# Pairing a minibinder with a basic strand of an AbiGi antitoxin

How does a small protein grip a surface that is both greasy and positively charged? That is the problem posed by this site on the abortive infection system antitoxin AbiGi family protein from Leyella stercorea. Leucine, isoleucine and valine sit among lysines and arginines along a β-strand, which runs into an arginine-rich loop.

Target sequence: MNLIQETMAISANTLFRFVTDIKWLKKVLEDCAFEPRYSIEYDKEQEDGSYDAIPMVCFCDITLTEIKEHVKDYGCYGIGLAKQWAKNNVSPVIYFNNKLSLVKTIYEKLNEKLNETTLDSQSIFLFCLLKKYYGYTWSSAIGNKKQKILYNEREWRFVQRKISPKILRIKVIRRRTSVMKTKRLNIKV

Starting binder sequence: SDFERLARLGRELIEEYGEIRLAVVVEDSDGKVIMIIERADGTEKILENIPPEITDVRDLIELVRQ

Computed backbone of the complex, before any changes:
């Protein structure tokens, strides 16, 4: 891994991935590889209260000055990789607002076809890159989902392309009256 | 459906048994359904292949306790 630090750069040439536990960072370094994990899309709740989970590796395109706020939600153990590495491996997320827009319309049509199991592999890949501009995400600090401007993280995702990813439907059930700090759900790929 | 049945049972499990903190019902694209249970002590139980005849929460809790 070639780590180049530039003190005068206006835009970062580095993607970051943060984790909450050093053992996950050690595993990446030992493997020289990232393992996809299911990530729950809290920003897009289905009408029945369920969510989709997508197998992916997430990175953020943030500046060093923005890192302080980011680590509160995602952990303080991180690795930076040159965007050169990302050329054919990772894609930027495509964000849509909650109002009528082309991307929102595309999402709704893809979601309908996914529910009917009629979505082709390239469209599944596109579905996996769509995210709301503002919405729920998981917060490790409070052990629950919270709303935020998701666009500020400038997320990039690795989503497998050789075999279409299997998207999961997930229902999370907890006591209505309990405010509990819980671990983020980890579902094996 | 199995997903809807297990979602109902998961709600009942949470409401009736204090030893259970969280229940997560997962359905994959093949229609296979599993449950992930977090107990109040922080331990986890994963239930795969839950028999379809399990329709009462009293039977489900016994699987959780194994």
């Amino acid at each position: 891994m070639n780590l180049i630090q530039e003190t005068m750069a206006i835009s970062a040439n580095t993607l970051f991935r943060f984790v909450t536990d050093i053992k996950w960072l050690k595993k990446v370094l030992e493997d020289c590889a990232f393992e996809p994990r299911y990530s729950i899309e809290y920003d897009k709740e289905q009408e029945d209260g369920s969510y989709d989970a997508i197998p992916m590796v997430c990175f953020c395109d943030i500046t060093l000055t923005e890192i302080k706020e980011h680590v509160k939600d995602y952990g303080c153990y991180g690795i930076g990789l040159a965007k050169q590495w990302a050329k054919n491996n990772v894609s930027p997320v495509i964000y849509f607002n909650n109002k009528l827009s082309l991307v929102k319309t595309i999402y709704e049509k893809l979601n309908e076809k996914l529910n009917e199991t009629t979505l082709d592999s390239q469209s599944i890949f596109l579905f996996c890159l769509l995210k709301k501009y503002y919405g729920y995400t998981w917060s490790s600090a409070i052990g629950n989902k919270k709303q935020k401007i998701l666009y500020n993280e400038r997320e990039w995702r690795f989503v497998q392309r050789k075999i279409s990813p299997k998207i999961l439907r997930i229902k999370v059930i907890r006591r209505r009256t309990s405010v509990m700090k819980t671990k983020r759900l980890n579902i094996k790929v | 459906s199995d997903f809807e049945r297990l979602a109902r049972l998961g709600r009942e499990l949470i409401e009736e048994y204090g030893e259970i903190r969280l229940a997560v019902v997962v359905e994959d694209s093949d229609g296979k359904v599993i449950m992930i249970i977090e107990r109040a002590d922080g331990t986890e139980k994963i239930l795969e292949n839950i028999p379809p005849e399990i329709t009462d929460v009293r039977d489900l809790i016994e699987l959780v306790r194994q």

The binder's first strand pairs with the target's, its Ala23, Val25 and Glu27 forming backbone hydrogen bonds with target Ile173, Lys171 and Arg169, respectively. Its first helix also lies against the site.

All structures and binding outcomes described here are computed predictions, with no measurement behind them. Each round makes substitutions in the current lead, the best design so far, and is judged against it.

## Round 1: Phe3 to Leu, Asp28 to Ala

In the binder's first helix, Phe3 rests against target Ser50, Arg169 and Lys171, while Asp28 in its strand forms a salt bridge with target Lys166. The variant ranks far lower and is dropped. It has no reliable placement on the target, which could reflect loss of the ring, the charge or both.

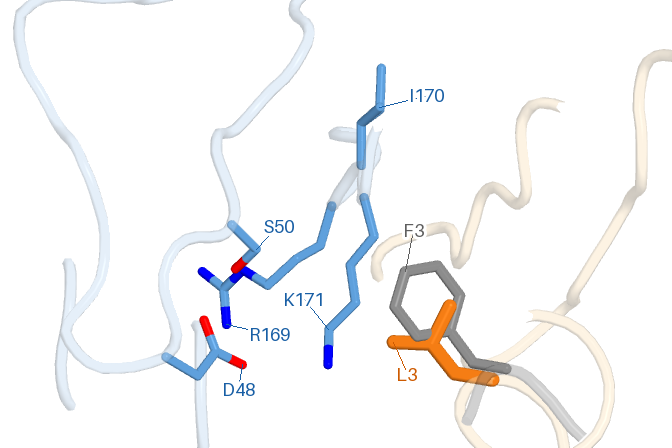
Phe3 to Leu near target Ser50, Arg169 and Lys171, with the old side chain gray, the new one orange and target residues blue. In every panel, a dashed line is a polar contact in that particular model; the text follows the consensus of the predictions, so the two can differ.

## Round 2: Ile14 to Leu, Leu22 to Ile

Binder Ile14, in the helix, contacts target Ile173, Arg174 and Arg175, and strand residue Leu22 meets the same Arg174. This pair gives a poorer predicted binder, so the starting design stays. The bound arrangement is uncertain. Both substitutions only move a branch point, suggesting that shape matters at one or both positions.

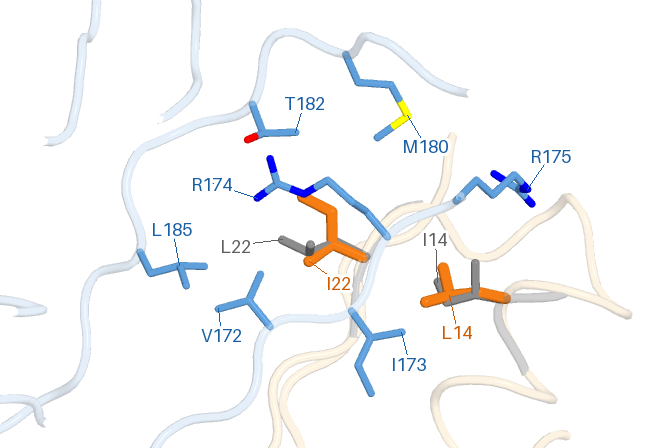
Ile14 to Leu and Leu22 to Ile, laid onto the earlier pose beside target Ile173, Arg174 and Arg175.

## Round 3: Ile20 to Tyr, Val26 to Ile

Ile20, in a binder loop, hydrogen-bonds through its backbone to target Arg175. Strand residue Val26 lies against target Leu168 and Ile170. The variant ranks higher and becomes the current lead.

Tyr20 keeps the backbone bond, while Ile26 additionally reaches target Ile187. Elsewhere, binder Arg11 gains a hydrogen bond to the backbone of target Arg174, and binder Ala23 settles against target Ile173. Fuller coverage of the hydrophobic patch is a plausible reason, though the tyrosine may contribute.

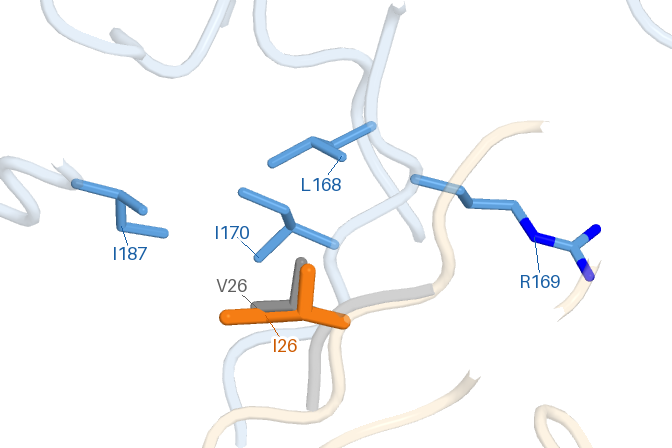
Val26 to Ile beside target Leu168, Ile170 and Ile187.

## Round 4: Val25 to Thr, Ile26 to Trp

Binder Val25 pairs with the backbone of target Lys171, and Ile26 covers target Leu168, Ile170 and Ile187. The result is a far poorer predicted binder and is discarded. No dependable complex emerges. Tryptophan may be too bulky for the patch, or threonine's hydroxyl may be unwelcome in the paired strand.

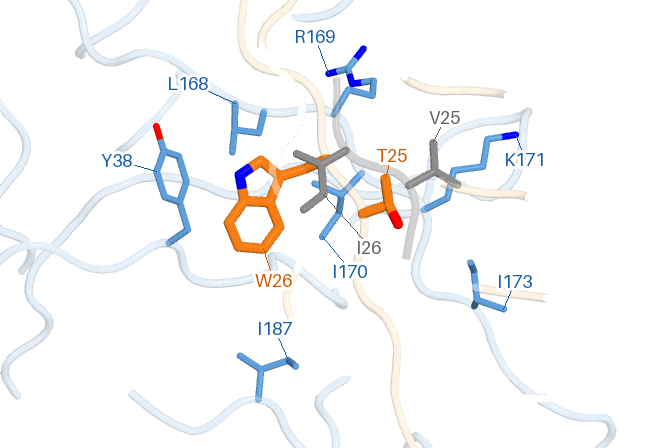
Val25 to Thr and Ile26 to Trp near target Leu168, Ile170, Lys171 and Ile187.

## Round 5: Ile14 to Val, Leu22 to Met

Binder Ile14 still contacts target Ile173, Arg174 and Arg175, but Leu22 now only grazes target Val172, Ile173 and Arg174. The new design ranks higher, and both substitutions carry forward.

Val14 keeps its backbone bond to target Arg175, and Met22 lies against target Val172, Arg174 and Lys183. Binder Glu15 gains contact with target Arg175 and a salt bridge to Arg176. Flexible methionine may fit better, or the smaller valine may let the helix settle against the loop.

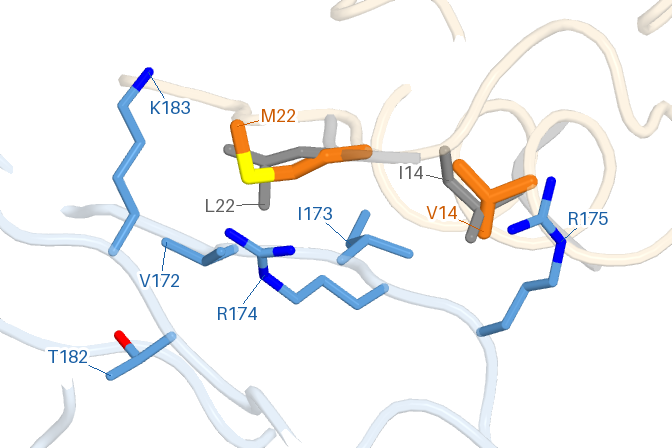
Ile14 to Val and Leu22 to Met among target Val172, Ile173, Arg174, Arg175 and Lys183.

## Round 6: Val14 to Phe, Asp30 to Trp

Binder Val14 touches target Ile173 and Arg174, and loop residue Asp30 makes a salt bridge with target Lys166. This variant ranks far lower, leaving the current lead in place. Its position on the target is unresolved. The phenyl ring could crowd the helix contact, and tryptophan cannot replace aspartate's charge.

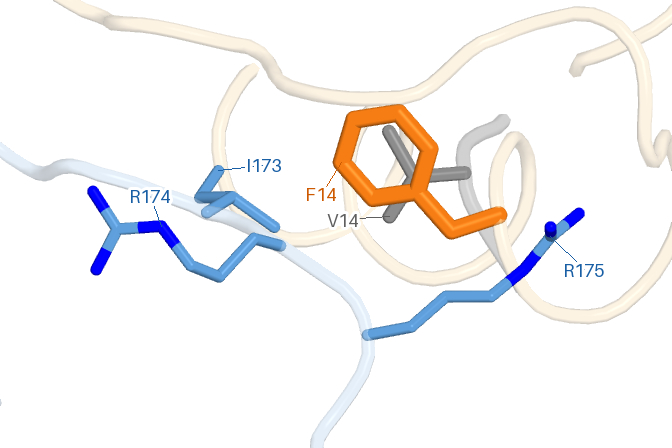
Val14 to Phe beside target Ile173, Arg174 and Arg175.

## Round 7: Arg21 to Phe, Glu27 to His

On the binder strand, Arg21 brushes target Ile173, Arg174 and Arg175. Glu27 holds target Arg169 by both backbone pairing and a salt bridge. A much poorer predicted binder results, and neither substitution is kept. Without a trustworthy complex, the contacts cannot explain why.

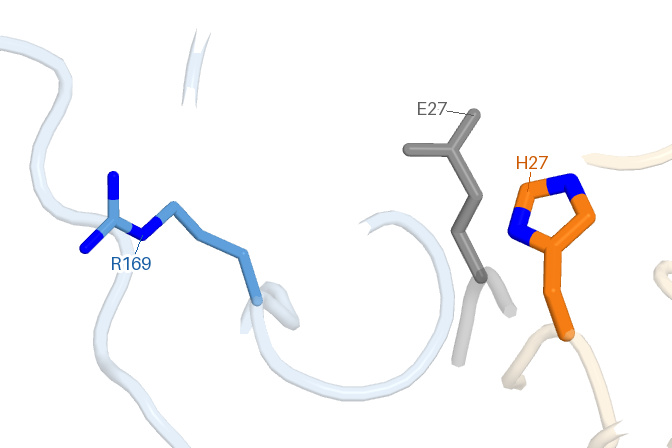
Glu27 to His next to target Arg169.

## Round 8: Arg11 to Val, Glu27 to Lys

Binder Arg11, in the helix, contacts target Ile173, bonds to the backbone of Arg174 and sits near the like-charged Arg176. Binder Glu27 has its salt bridge with target Arg169. The variant ranks about the same, and the current lead is retained.

Val11 keeps only the Ile173 contact, and Lys27 only the backbone pairing. The salt bridge therefore seems dispensable, so its loss alone is unlikely to explain round 7. Relief of repulsion at position 11 could, however, be masking a cost.

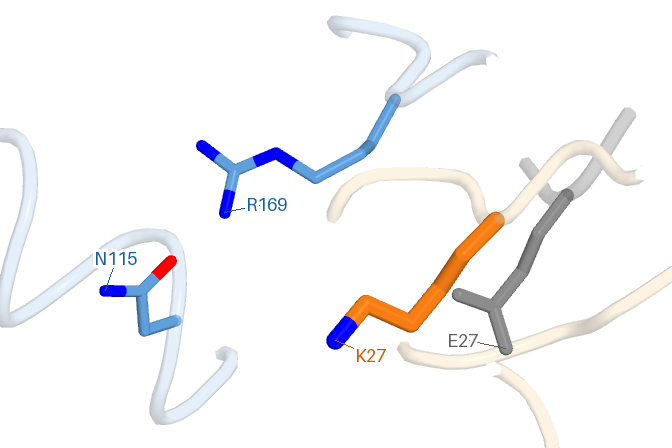
Glu27 to Lys with target Asn115 and Arg169.

## Round 9: Phe3 to Leu, Tyr20 to Gln

Binder Phe3 lies against target Ser50, Arg169 and Lys171, while Tyr20 bonds through its backbone to target Arg175. The pair ranks far lower and is set aside, with no credible docking. Leu3 has now appeared in two steep declines, which suggests the ring matters, although it never changes alone.

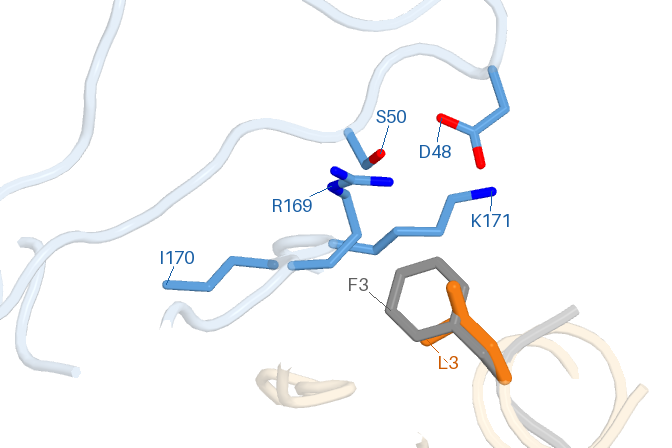
Phe3 to Leu among target Asp48, Ser50, Arg169 and Lys171.

## Round 10: Phe3 to Trp, Glu15 to Ala

Binder Phe3 has those same contacts. Further along the helix, Glu15 touches target Arg175 and engages both the backbone and the charge of Arg176. This design is a far poorer predicted binder and goes no further.

Trp3 keeps the old contacts and adds target Ile170, but Ala15 has no lasting partner. The binder shifts, and its Arg11 loses the bond to target Arg174. Losing the glutamate may free the helix, or the larger ring may displace it.

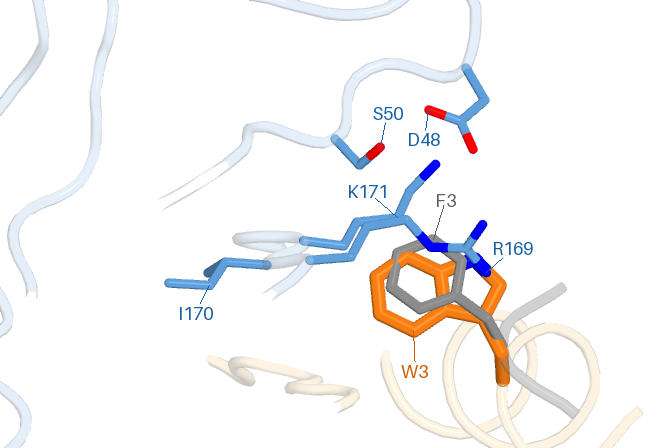
Phe3 to Trp near target Ser50, Arg169, Ile170 and Lys171.

## Round 11: Val24 to Asn, Asp28 to Glu

In the binder strand, Val24 sits against target Val172, and Asp28 pairs with the charge of target Lys166. The variant ranks far below the current lead, which stands. No clear binding mode is found. Asparagine is polar and a weak strand former, making it a suspect, but the longer acid could also fit badly.

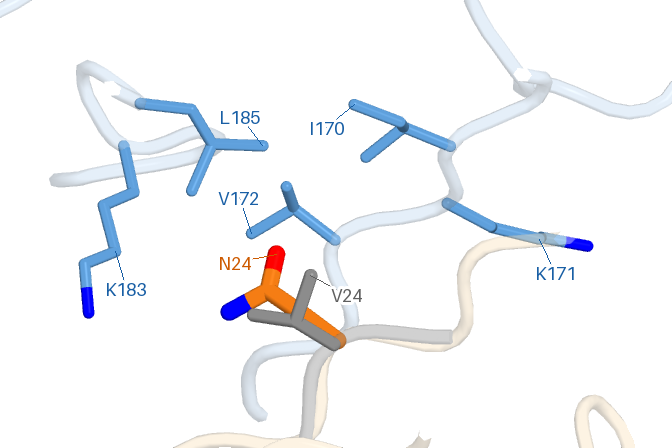
Val24 to Asn, laid onto the earlier pose near target Val172 and Leu185.

## Round 12: Glu15 to Gln, Val24 to Ile

Binder Glu15 forms its salt bridge with target Arg176, and Val24 contacts target Val172. Together the substitutions give a much poorer predicted binder and are dropped. The complex is too uncertain to inspect. Glutamine keeps glutamate's shape without its charge, so the lost salt bridge may matter, as may extra bulk at position 24.

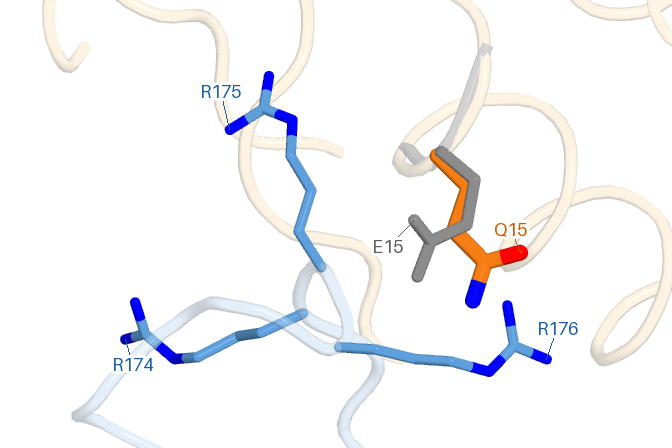
Glu15 to Gln, laid onto the earlier pose beside target Arg174, Arg175 and Arg176.

## Round 13: Val25 to Gly, Glu27 to Leu

Binder Val25 and Glu27 pair with the backbone of target Lys171 and Arg169. The design ranks far lower and is discarded, lacking any convincing placement. Glycine can make the same backbone bonds, but its flexibility may loosen the strand. Leucine also removes a polar partner for the target arginine.

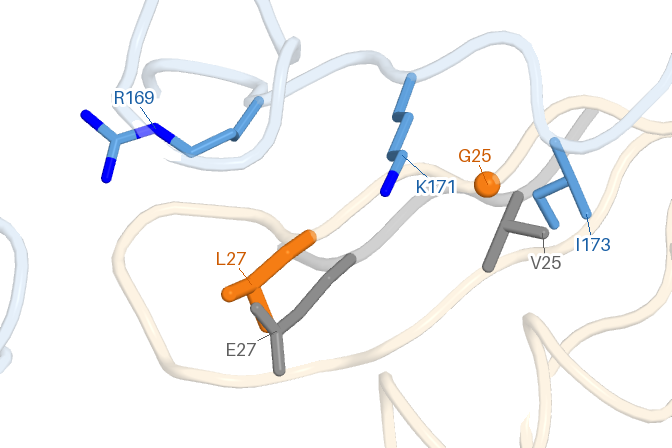
Val25 to Gly and Glu27 to Leu opposite target Arg169, Lys171 and Ile173.

## Round 14: Ala7 to Gly, Met22 to Arg

Ala7, in the binder helix, skims target Lys171 and Ile173. Met22 contacts target Val172, Arg174 and Lys183. The variant is a better predicted binder and takes over as the current lead.

Gly7 remains marginal to the interface. Arg22 lies along target Val172, Thr182 and Leu185, hydrogen-bonding to Thr182 and the backbone of Lys183. Its long stem and polar tip may outweigh repulsion from nearby target Arg174, though a contribution from glycine cannot be excluded.

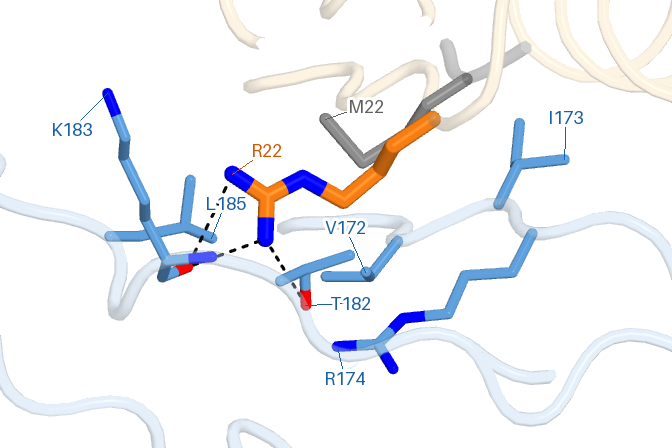
Met22 to Arg among target Val172, Arg174, Thr182, Lys183 and Leu185.

## Round 15: Val14 to Ile, Ile26 to Ala

Binder Val14 now touches target Ile173, Arg174 and Arg175, while Ile26 covers target Leu168, Ile170 and Ile187. This combination ranks far lower and is not kept.

Ile14 reproduces valine's contacts, but Ala26 only grazes target Arg169 and Ile170. Binder Glu15 loses its contact with target Arg175 and its bond to the Arg176 backbone, and binder Arg21 leaves target Met180. Uncovering the hydrophobic patch is the likelier cause, since earlier leads tolerate Ile14.

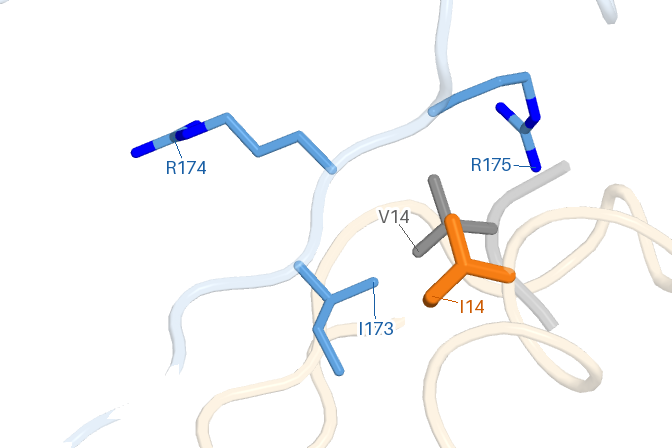
Val14 to Ile beside target Ile173, Arg174 and Arg175.

## Round 16: Gly10 to Phe, Val14 to Lys

In the binder helix, Gly10 lightly touches target Ile173, and Val14 contacts target Ile173, Arg174 and Arg175. The result is a far poorer predicted binder, so the current lead holds. No reliable pose is obtained. Phenylalanine may lack room, and lysine would bring positive charge toward the target's arginines.

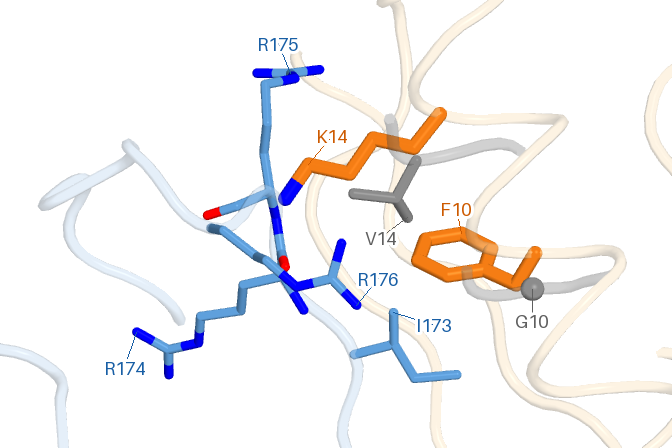
Gly10 to Phe and Val14 to Lys, laid onto the earlier pose near target Ile173, Arg174, Arg175 and Arg176.

## The resulting design

The best design comes from round 14 and ranks far higher than the start, with a confidently predicted interface. Its net substitutions are Ala7 to Gly, Ile14 to Val, Ile20 to Tyr, Leu22 to Arg and Val26 to Ile.

Final binder sequence: SDFERLGRLGRELVEEYGEYRRAVVIEDSDGKVIMIIERADGTEKILENIPPEITDVRDLIELVRQ

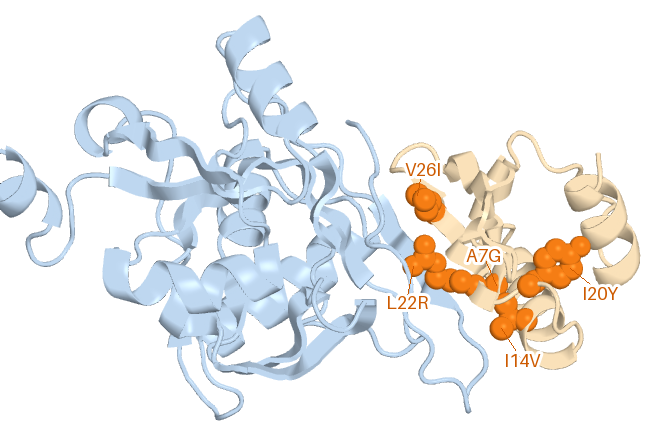
The whole final complex, with the target pale blue, the binder pale orange and side chains that differ from the start as orange spheres.

## What this target wants

Because substitutions come in pairs, preferences at single positions remain inferences. The predictions favor a binder strand paired through positions 23, 25 and 27, with moderately sized hydrophobic side chains between them: valine at 24 against target Val172 and Leu185, and isoleucine at 26 across target Leu168, Ile170 and Ile187. At 22 they favor a long, flexible side chain, especially an arginine that can hydrogen-bond to target Thr182 and Lys183.

On the binder helix, they favor phenylalanine at 3, compact valine at 14 and glutamate at 15 facing target Arg176. Binder Asp30 retains a salt bridge to target Lys166, whereas the charge at 27 appears negotiable.

The predictions disfavor designs that put glycine or small polar residues in the middle of the strand, greatly shrink or enlarge position 26, crowd positions 10 and 14, or give up Phe3 or Glu15.